# Minibinder variants against a putative two-component response regulator from Imperialibacter

Target sequence (possibly one domain of the protein): MKRVVIIDDDEIFQFLCSKALENIGLTKEIKKFTNSQKGLDYLTKQLTEESYPTMLMVDINMPLLDGWEIIEGIEKAGSSFIKNCKVFILSSSVDVKDKEKALSYKSVTGFIIKPLSESNLRTIAKEHFGLG

Starting minibinder, 79 residues: GVFEPGAKYDYKKYENLLDDSEEGKKFFREFKEFLRALIKKHEELPEGSPEDKAIFQDIYDAYQLAEIVKSRSKELKNQ

Backbone model:
């Protein structure tokens, strides 16, 4: 996961997650978006960029566009860039309906309960990116 | 207030707190103020210093309490 993209309006989660990623040292680039529309614009703009192993984390509840609208937007774009992303939905709680909905999307790899620890990130890196 | 440097949090004190109550709104307002102050102080410190590590732990512990309270509030509303 050379690149991690985090779309979450929660500034505190953005900080904690970025720090954990820096501490494990497996990521070269962290892109943070607290504005969901700017996050989606970034993702769709990458349609012409090179293949670059990317972990995408998207929170469910955000102003402007919610996490579902983000996922639907990237699926509509249908690019090779998006197909090479490993997409994770973030939630504050275990909600069976939210988890089932998240995993019903073909582009979604997993569902994560916040906060995200260094151990959680190392497990994702190993299982989905073959790192560590 | 609830949030202080070095605090150890007892989530049982907040297990019946509804996030949309006046008490709940106050709790989350204080949480955000505390965390923003700590993040700003972190930016002024050498990365990885003992003071920086203590601040990071304070942020993580406070955030974890707030997430537990938010999750519990959702459960109570669904009962």
């Amino acid at each position: 996961m050379k690149r991690v993209v985090i779309i979450d309006d929660d500034e505190i989660f953005q900080f904690l997650c970025s720090k954990a990623l820096e501490n494990i040292g497996l990521t070269k680039e962290i892109k943070k978006f607290t504005n969901s529309q700017k996050g989606l614009d970034y993702l769709t703009k990458q349609l012409t960029e090179e293949s670059y192993p990317t972990m995408l984390m998207v929170d469910i509840n955000m102003p402007l566009l919610d996490g579902w609208e983000i996922i639907e937007g990237i699926e509509k774009a249908g690019s090779s860039f998006i197909k090479n992303c490993k997409v994770f939905i973030l939630s504050s709680s275990v909600d069976v309906k939210d988890k089932e909905k998240a995993l019903s999307y073909k582009s979604v790899t997993g569902f994560i309960i916040k906060p995200l620890s260094e151990s959680n990130l190392r497990t994702i890196a190993k299982e989905h990116f073959g790192l560590g | 207030g609830v949030f202080e440097p070095g605090a150890k949090y007892d989530y049982k004190k907040y297990e019946n707190l509804l996030d949309d109550s006046e008490e709940g709104k106050k709790f989350f307002r204080e949480f955000k103020e505390f965390l923003r102050a700590l993040i700003k102080k972190h930016e002024e410190l050498p990365e990885g210093s003992p003071e920086d590590k203590a601040i990071f732990q304070d942020i993580y512990d406070a955030y974890q309490l707030a997430e537990i309270v938010k999750s519990r509030s959702k459960e109570l509303k669904n009962q």

The site on the target centred on a hydrophobic patch formed by Ile12, Phe13, Phe15 and Leu16 on a helix and Pro115 in a nearby loop. Around it lay the target's charged Asp10, Glu11, Lys19, Glu22 and Lys114, and a largely polar stretch from Ser92 to Asp98. The binder faced this surface with two helices and the loop between them.

Every structure and binding outcome here was predicted by computation, and none was measured. In each round a script mutated the parent, meaning the best design up to that point.

## Round 1: isoleucine in place of Tyr63

With isoleucine in place of Tyr63, predicted binding weakened sharply. In the parent, this tyrosine on helix 2 hydrogen-bonded to the target's Asp10 and lay against Asp10, Ile12, Phe13, Leu16 and Pro115. The variant could not be placed reliably on the target, so its contacts were unknown. A shorter, branched side chain with no hydroxyl probably could neither span the patch nor bond to the aspartate. The parent was kept.

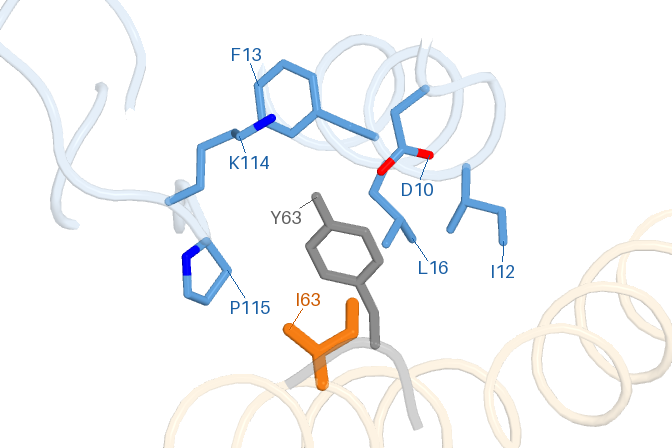
Isoleucine (orange) in place of the binder's Tyr63 (gray), with target residues Asp10, Ile12, Phe13, Leu16, Lys114 and Pro115 in blue. In every panel, a dashed line is a polar contact in that particular model; some don't hold up in repeat predictions, and the text doesn't count them.

## Round 2: valine in place of Ile39, phenylalanine in place of Ile59

Grafting valine at 39 and phenylalanine at 59 onto the parent loosened its predicted grip on the target. Ile39 on helix 1 had rested on the target's Phe15, and Ile59 on helix 2 on the target's Leu16. No dependable model of the new complex emerged. Shrinking one side chain while enlarging the other may have spoiled the fit, but their effects could not be separated. Neither was retained.

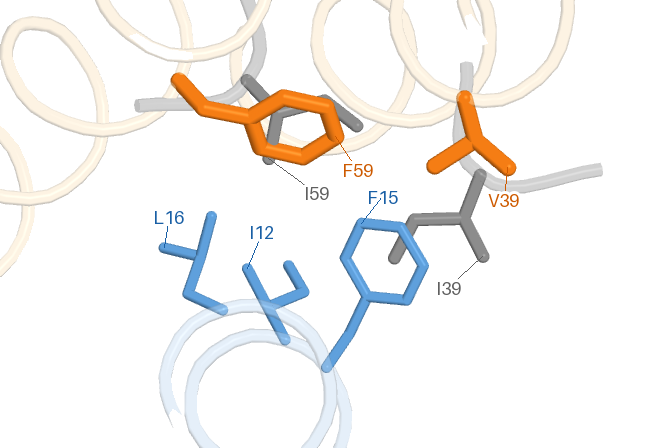
Valine in place of Ile39 and phenylalanine in place of Ile59, with the target's Ile12, Phe15 and Leu16.

## Round 3: aspartate in place of Glu47

Next to the parent, the variant with aspartate in place of Glu47 was predicted to bind about equally well. From the binder's loop, Glu47 had formed a salt bridge with the target's Lys19 while sitting near the like charge of its Glu22. The shorter aspartate made no lasting contact, so an attraction and a repulsion may have been lost together. Glu47 stayed.

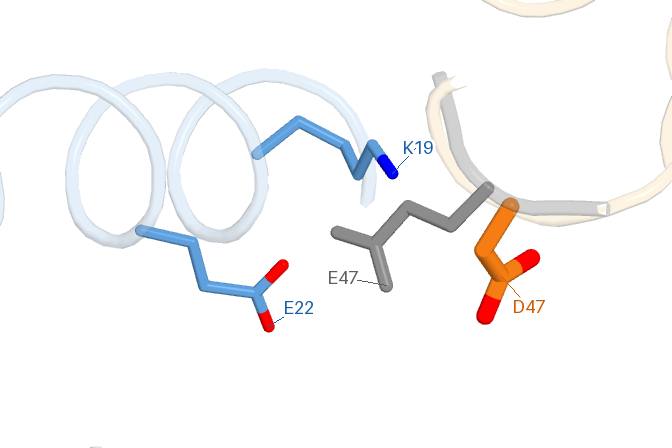
Aspartate in place of Glu47, with the target's Lys19 and Glu22.

## Round 4: leucine in place of Tyr63

Benchmarked against the parent, the variant with leucine in place of Tyr63 ranked far lower for predicted binding. Its position on the target was too uncertain to read contacts from. Leucine is hydrophobic, but it lacks both the flat ring that covered the patch and a group able to bond to the target's Asp10, which suggested that hydrophobicity alone was insufficient here. The mutation was dropped.

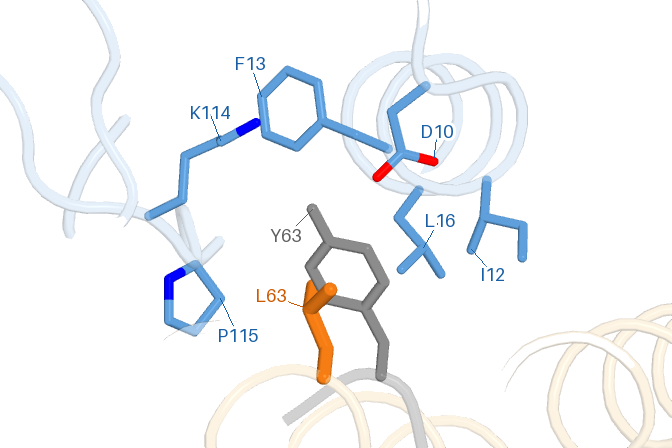
Leucine in place of Tyr63, with the target's Asp10, Ile12, Phe13, Leu16, Lys114 and Pro115.

## Round 5: methionine in place of Glu67

With methionine in place of Glu67, predicted binding improved. The glutamate on helix 2 had hydrogen-bonded to the target's Ser92 and touched its Pro115, but it also held a negative charge close to the target's Asp10. Methionine simply lay against Ser92. Relief of the repulsion plausibly outweighed the lost hydrogen bond, while a long, neutral side chain still filled the space. This variant became the parent.

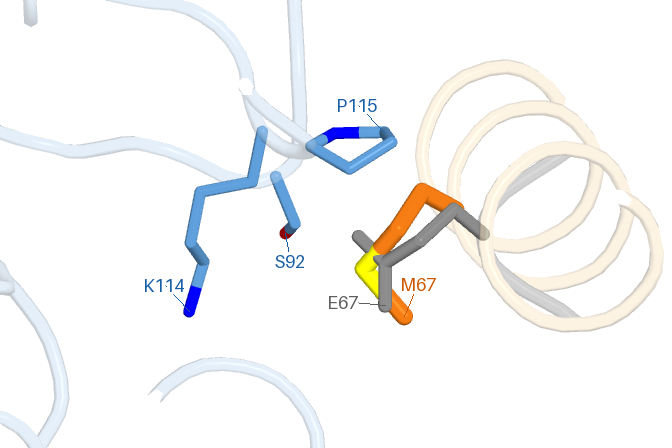
Methionine in place of Glu67, with the target's Ser92, Lys114 and Pro115.

## Round 6: isoleucine in place of Tyr63, alongside Met67

Grafting isoleucine at 63 onto the new parent greatly loosened its predicted grip. Tyr63 had still been bonding to the target's Asp10 and covering the hydrophobic patch, and the variant again gave no trustworthy bound arrangement. Met67 apparently could not make up for the missing tyrosine, and the parent stood.

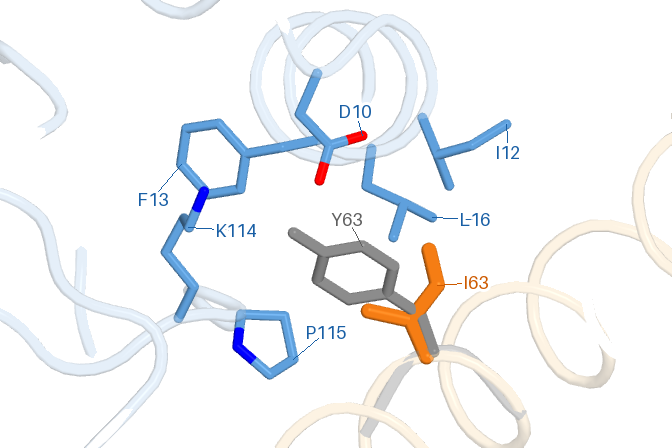
Isoleucine in place of Tyr63, overlaid on the earlier design's pose, with the target's Asp10, Ile12, Phe13, Leu16, Lys114 and Pro115.

## Round 7: methionine in place of Tyr60

Next to the parent, the variant with methionine in place of Tyr60 was predicted to bind worse. Tyr60 on helix 2 had leaned on Pro115 and Ser117 in the target's loop, whereas methionine met the target's Leu16. The binder's Gln64 also lost contact with Pro115. Elsewhere, the binder's Arg36 gained a salt bridge to the target's Glu11, and its Glu47 no longer sat near the target's Glu22. Those changes seemingly did not repay the reduced cover of the loop, and Tyr60 was kept.

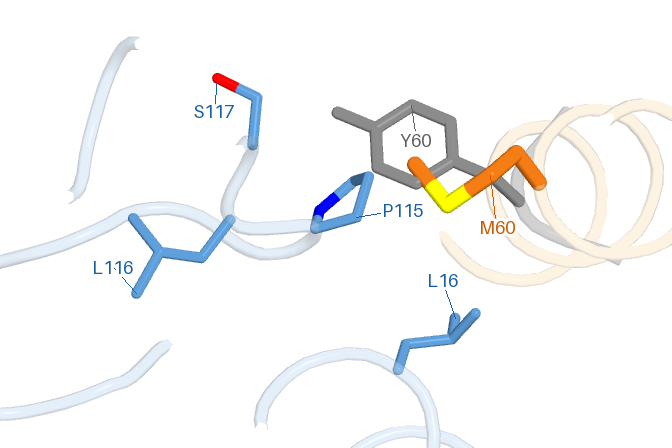
Methionine in place of Tyr60, with the target's Leu16, Pro115, Leu116 and Ser117.

## Round 8: alanine in place of Asp52, glutamate in place of Gln64

Benchmarked against the parent, the variant with alanine at 52 and glutamate at 64 ranked far higher for predicted binding. Contacts at these helix 2 positions did not explain the result: residue 52 had no stable target contact before or after, and residue 64 touched the target's Pro115 in both designs.

The new contacts appeared on helix 1, where Phe31 and Ile39 met the target's Ile12 and Arg36 formed a salt bridge with its Glu11. Alanine favors helices more than aspartate does, so better seating of the binder was one possibility, but neither mutation was tested alone. Both were carried forward.

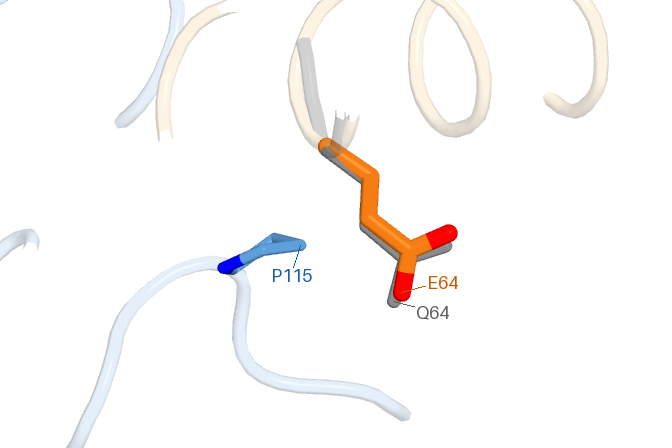
Glutamate in place of Gln64, with the target's Pro115.

## Round 9: tyrosine in place of Ile39

With tyrosine in place of Ile39, modelled binding weakened. Isoleucine had touched both Ile12 and Phe15 of the target, and tyrosine kept only Phe15. Along helix 1, the binder's Phe31, Arg36 and His42 lost their respective contacts with the target's Ile12, Glu11 and Lys19, although Tyr60 on helix 2 gained one with the target's Leu116. The bulky ring may have pushed helix 1 out of position. The parent was unchanged.

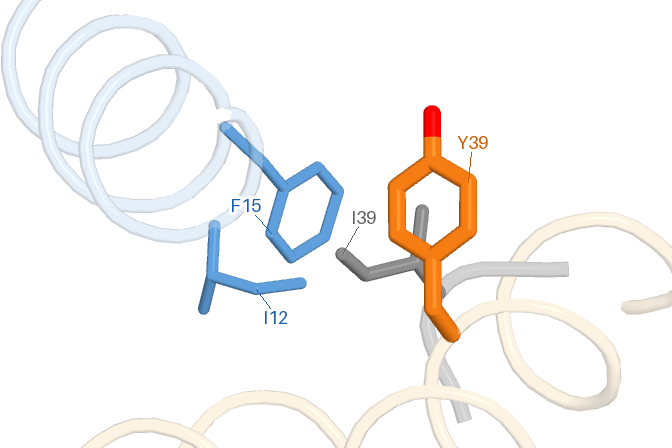
Tyrosine in place of Ile39, with the target's Ile12 and Phe15.

## Round 10: asparagine in place of Tyr11, alanine in place of Ser71

Grafting asparagine at 11 and alanine at 71 onto the parent left its predicted grip about the same. The binder's loop position 11 made no persistent target contact with either side chain. On helix 2, alanine touched the target's Ser93 just as serine had, suggesting that the binder's hydroxyl added little there. Neither mutation was adopted.

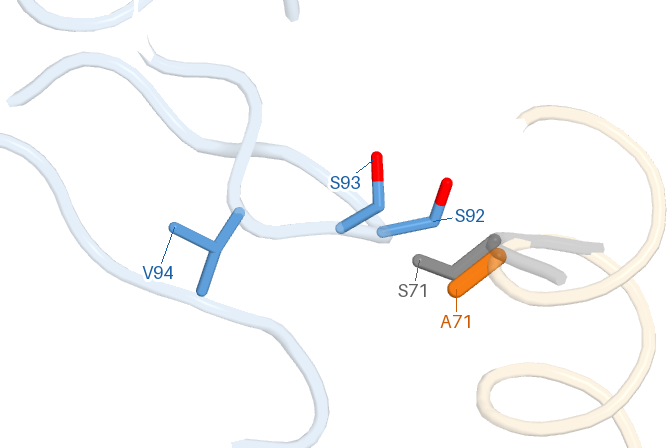
Alanine in place of Ser71, with the target's Ser92, Ser93 and Val94.

## Round 11: alanine in place of Ile39

Next to the parent, the variant with alanine in place of Ile39 was expected to bind worse. Alanine no longer reached the target's Ile12 or Phe15, and the binder's Phe31, Arg36 and His42 lost the same contacts as in round 9. Since both a larger and a smaller residue had this effect, helix 1 seemed to need a closely fitting hydrophobic side chain here. Ile39 remained.

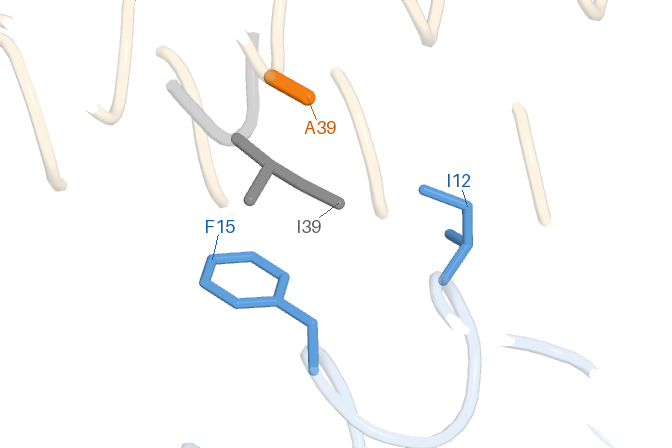
Alanine in place of Ile39, with the target's Ile12 and Phe15.

## Round 12: serine in place of Leu35

Benchmarked against the parent, the variant with serine in place of Leu35 ranked higher for predicted binding. Both side chains sat on helix 1 against the target's Ile12, so the contacts left the gain unexplained. Leucine would ordinarily suit a hydrophobic neighbour, but a smaller residue may have eased crowding. The Ser35 variant became the parent.

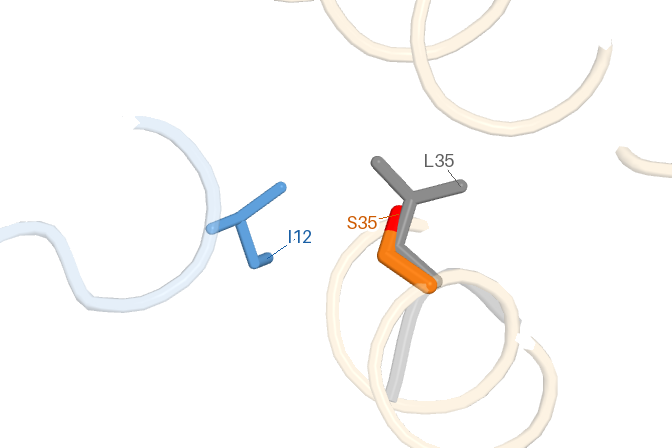
Serine in place of Leu35, with the target's Ile12.

## Round 13: valine in place of Tyr63, asparagine in place of Lys74

With valine at 63 and asparagine at 74, computed binding weakened greatly. Valine still touched the target's Leu16 and Pro115 but lost Ile12, Phe13 and the hydrogen bond to Asp10. Further along helix 2, Lys74 had formed salt bridges with the target's Asp95 and Asp98, and the neutral asparagine found no stable partner. The binder's Tyr60 picked up a contact with the target's Leu16. Earlier rounds made the missing tyrosine a likely cause, though the share due to Lys74 was unknown. Both mutations were discarded.

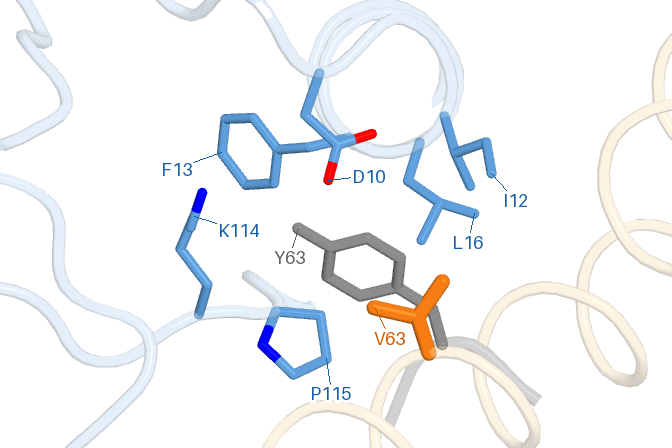
Valine in place of Tyr63, with the target's Asp10, Ile12, Phe13, Leu16, Lys114 and Pro115.

## Round 14: asparagine in place of Arg36

Grafting asparagine at 36 onto the parent left its modelled grip essentially unchanged. Arg36 on helix 1 had paired with the target's Glu11, while asparagine only grazed the target's Ile12. The salt bridge therefore appeared to contribute little, as is common where water competes for charged groups. The parent kept Arg36.

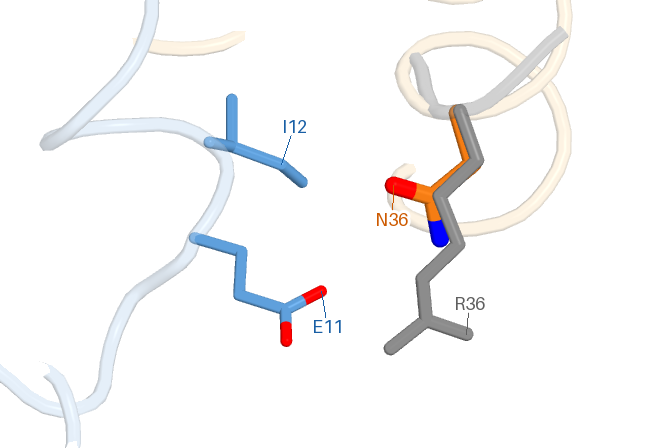
Asparagine in place of Arg36, with the target's Glu11 and Ile12.

## Round 15: asparagine in place of Tyr63

Next to the parent, the variant with asparagine in place of Tyr63 was predicted to bind worse. Of the tyrosine's partners on the target, only Leu16 remained in contact. An amide can donate hydrogen bonds, but this one was probably too short to reach the target's Asp10 and too small to cover the patch. It was not carried forward.

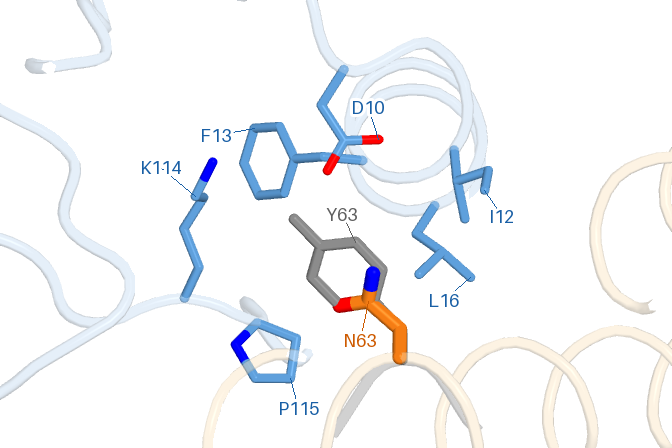
Asparagine in place of Tyr63, with the target's Asp10, Ile12, Phe13, Leu16, Lys114 and Pro115.

## Round 16: valine in place of Ser35, arginine in place of Tyr63

Benchmarked against the parent, the variant with valine at 35 and arginine at 63 ranked far lower for predicted binding. Valine touched the target's Ile12, as serine had. Arginine formed a salt bridge with the target's Asp10 and lay along Ile12, Phe13 and Leu16, but it lost Pro115 and brought a positive charge near Lys114.

The binder's Tyr60, Glu64 and Met67 also parted from the target's Ser117, Pro115 and Lys114, respectively. Repulsion may have eased helix 2 away from that loop, although a cost from valine could not be excluded. The parent was retained.

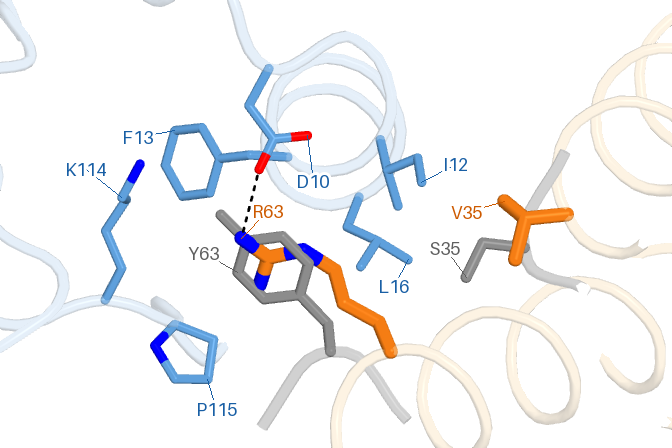
Arginine in place of Tyr63 and valine in place of Ser35, with the target's Asp10, Ile12, Phe13, Leu16, Lys114 and Pro115.

## Round 17: tyrosine in place of Arg36

With tyrosine in place of Arg36, predicted binding held roughly steady. The salt bridge to the target's Glu11 gave way to a hydrogen bond, and the tyrosine rested against the target's Glu11 and Ile12. Together with round 14, this suggested a position tolerant of quite different side chains. The parent did not change.

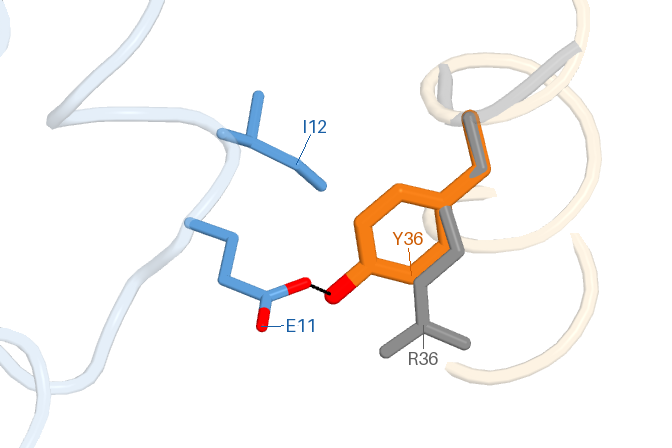
Tyrosine in place of Arg36, with the target's Glu11 and Ile12.

## Round 18: glutamine in place of Tyr63

Grafting glutamine at 63 onto the parent loosened its predicted grip. Glutamine reached the target's Phe13 and Leu16 but lost Ile12, Pro115 and the hydrogen bond to Asp10. Although longer than asparagine, the flexible amide apparently could not stand in for a broad ring with a hydroxyl at its tip. Tyr63 was kept.

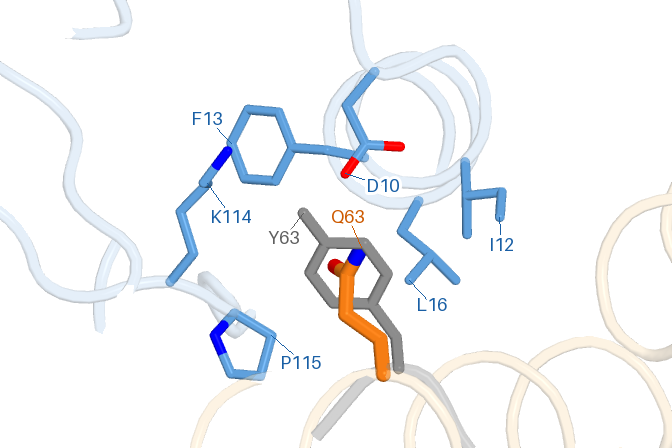
Glutamine in place of Tyr63, with the target's Asp10, Ile12, Phe13, Leu16, Lys114 and Pro115.

## The design with Ser35, Ala52, Glu64 and Met67

The best design overall came from round 12 and also carried the mutations from rounds 5 and 8. It ranked far above the starting design for predicted binding, and its interface was modelled with confidence.

Final sequence: GVFEPGAKYDYKKYENLLDDSEEGKKFFREFKEFSRALIKKHEELPEGSPEAKAIFQDIYDAYELAMIVKSRSKELKNQ

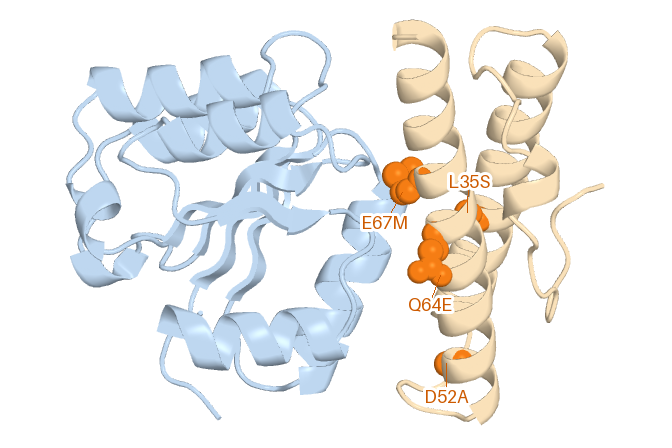
The whole final complex, with the target in pale blue, the binder in pale orange and the side chains that differ from the start as orange spheres.

## What this target wants from a binder

Above all, the predictions favored tyrosine at binder position 63, where it covered the target's hydrophobic patch and bonded to its Asp10. Every variant with an aliphatic, amide or basic residue there ranked lower. They also favored a medium-sized hydrophobic residue at 39, with isoleucine fitting the target's Ile12 and Phe15, and tyrosine over methionine at 60, against the target's Pro115 and Ser117.

Around that core, the models preferred neutral methionine to glutamate at 67, small serine to leucine at 35, and Ala52 with Glu64 as a pair. Binder positions 36, 47 and 71 tolerated the changes tried. Lys74 complemented the target's Asp95 and Asp98, but its value was never isolated. The predictions argued against losing the ring at 63 or making residue 39 much larger or smaller, and more tentatively against placing negative charge beside the target's Asp10 or positive charge beside its Lys114.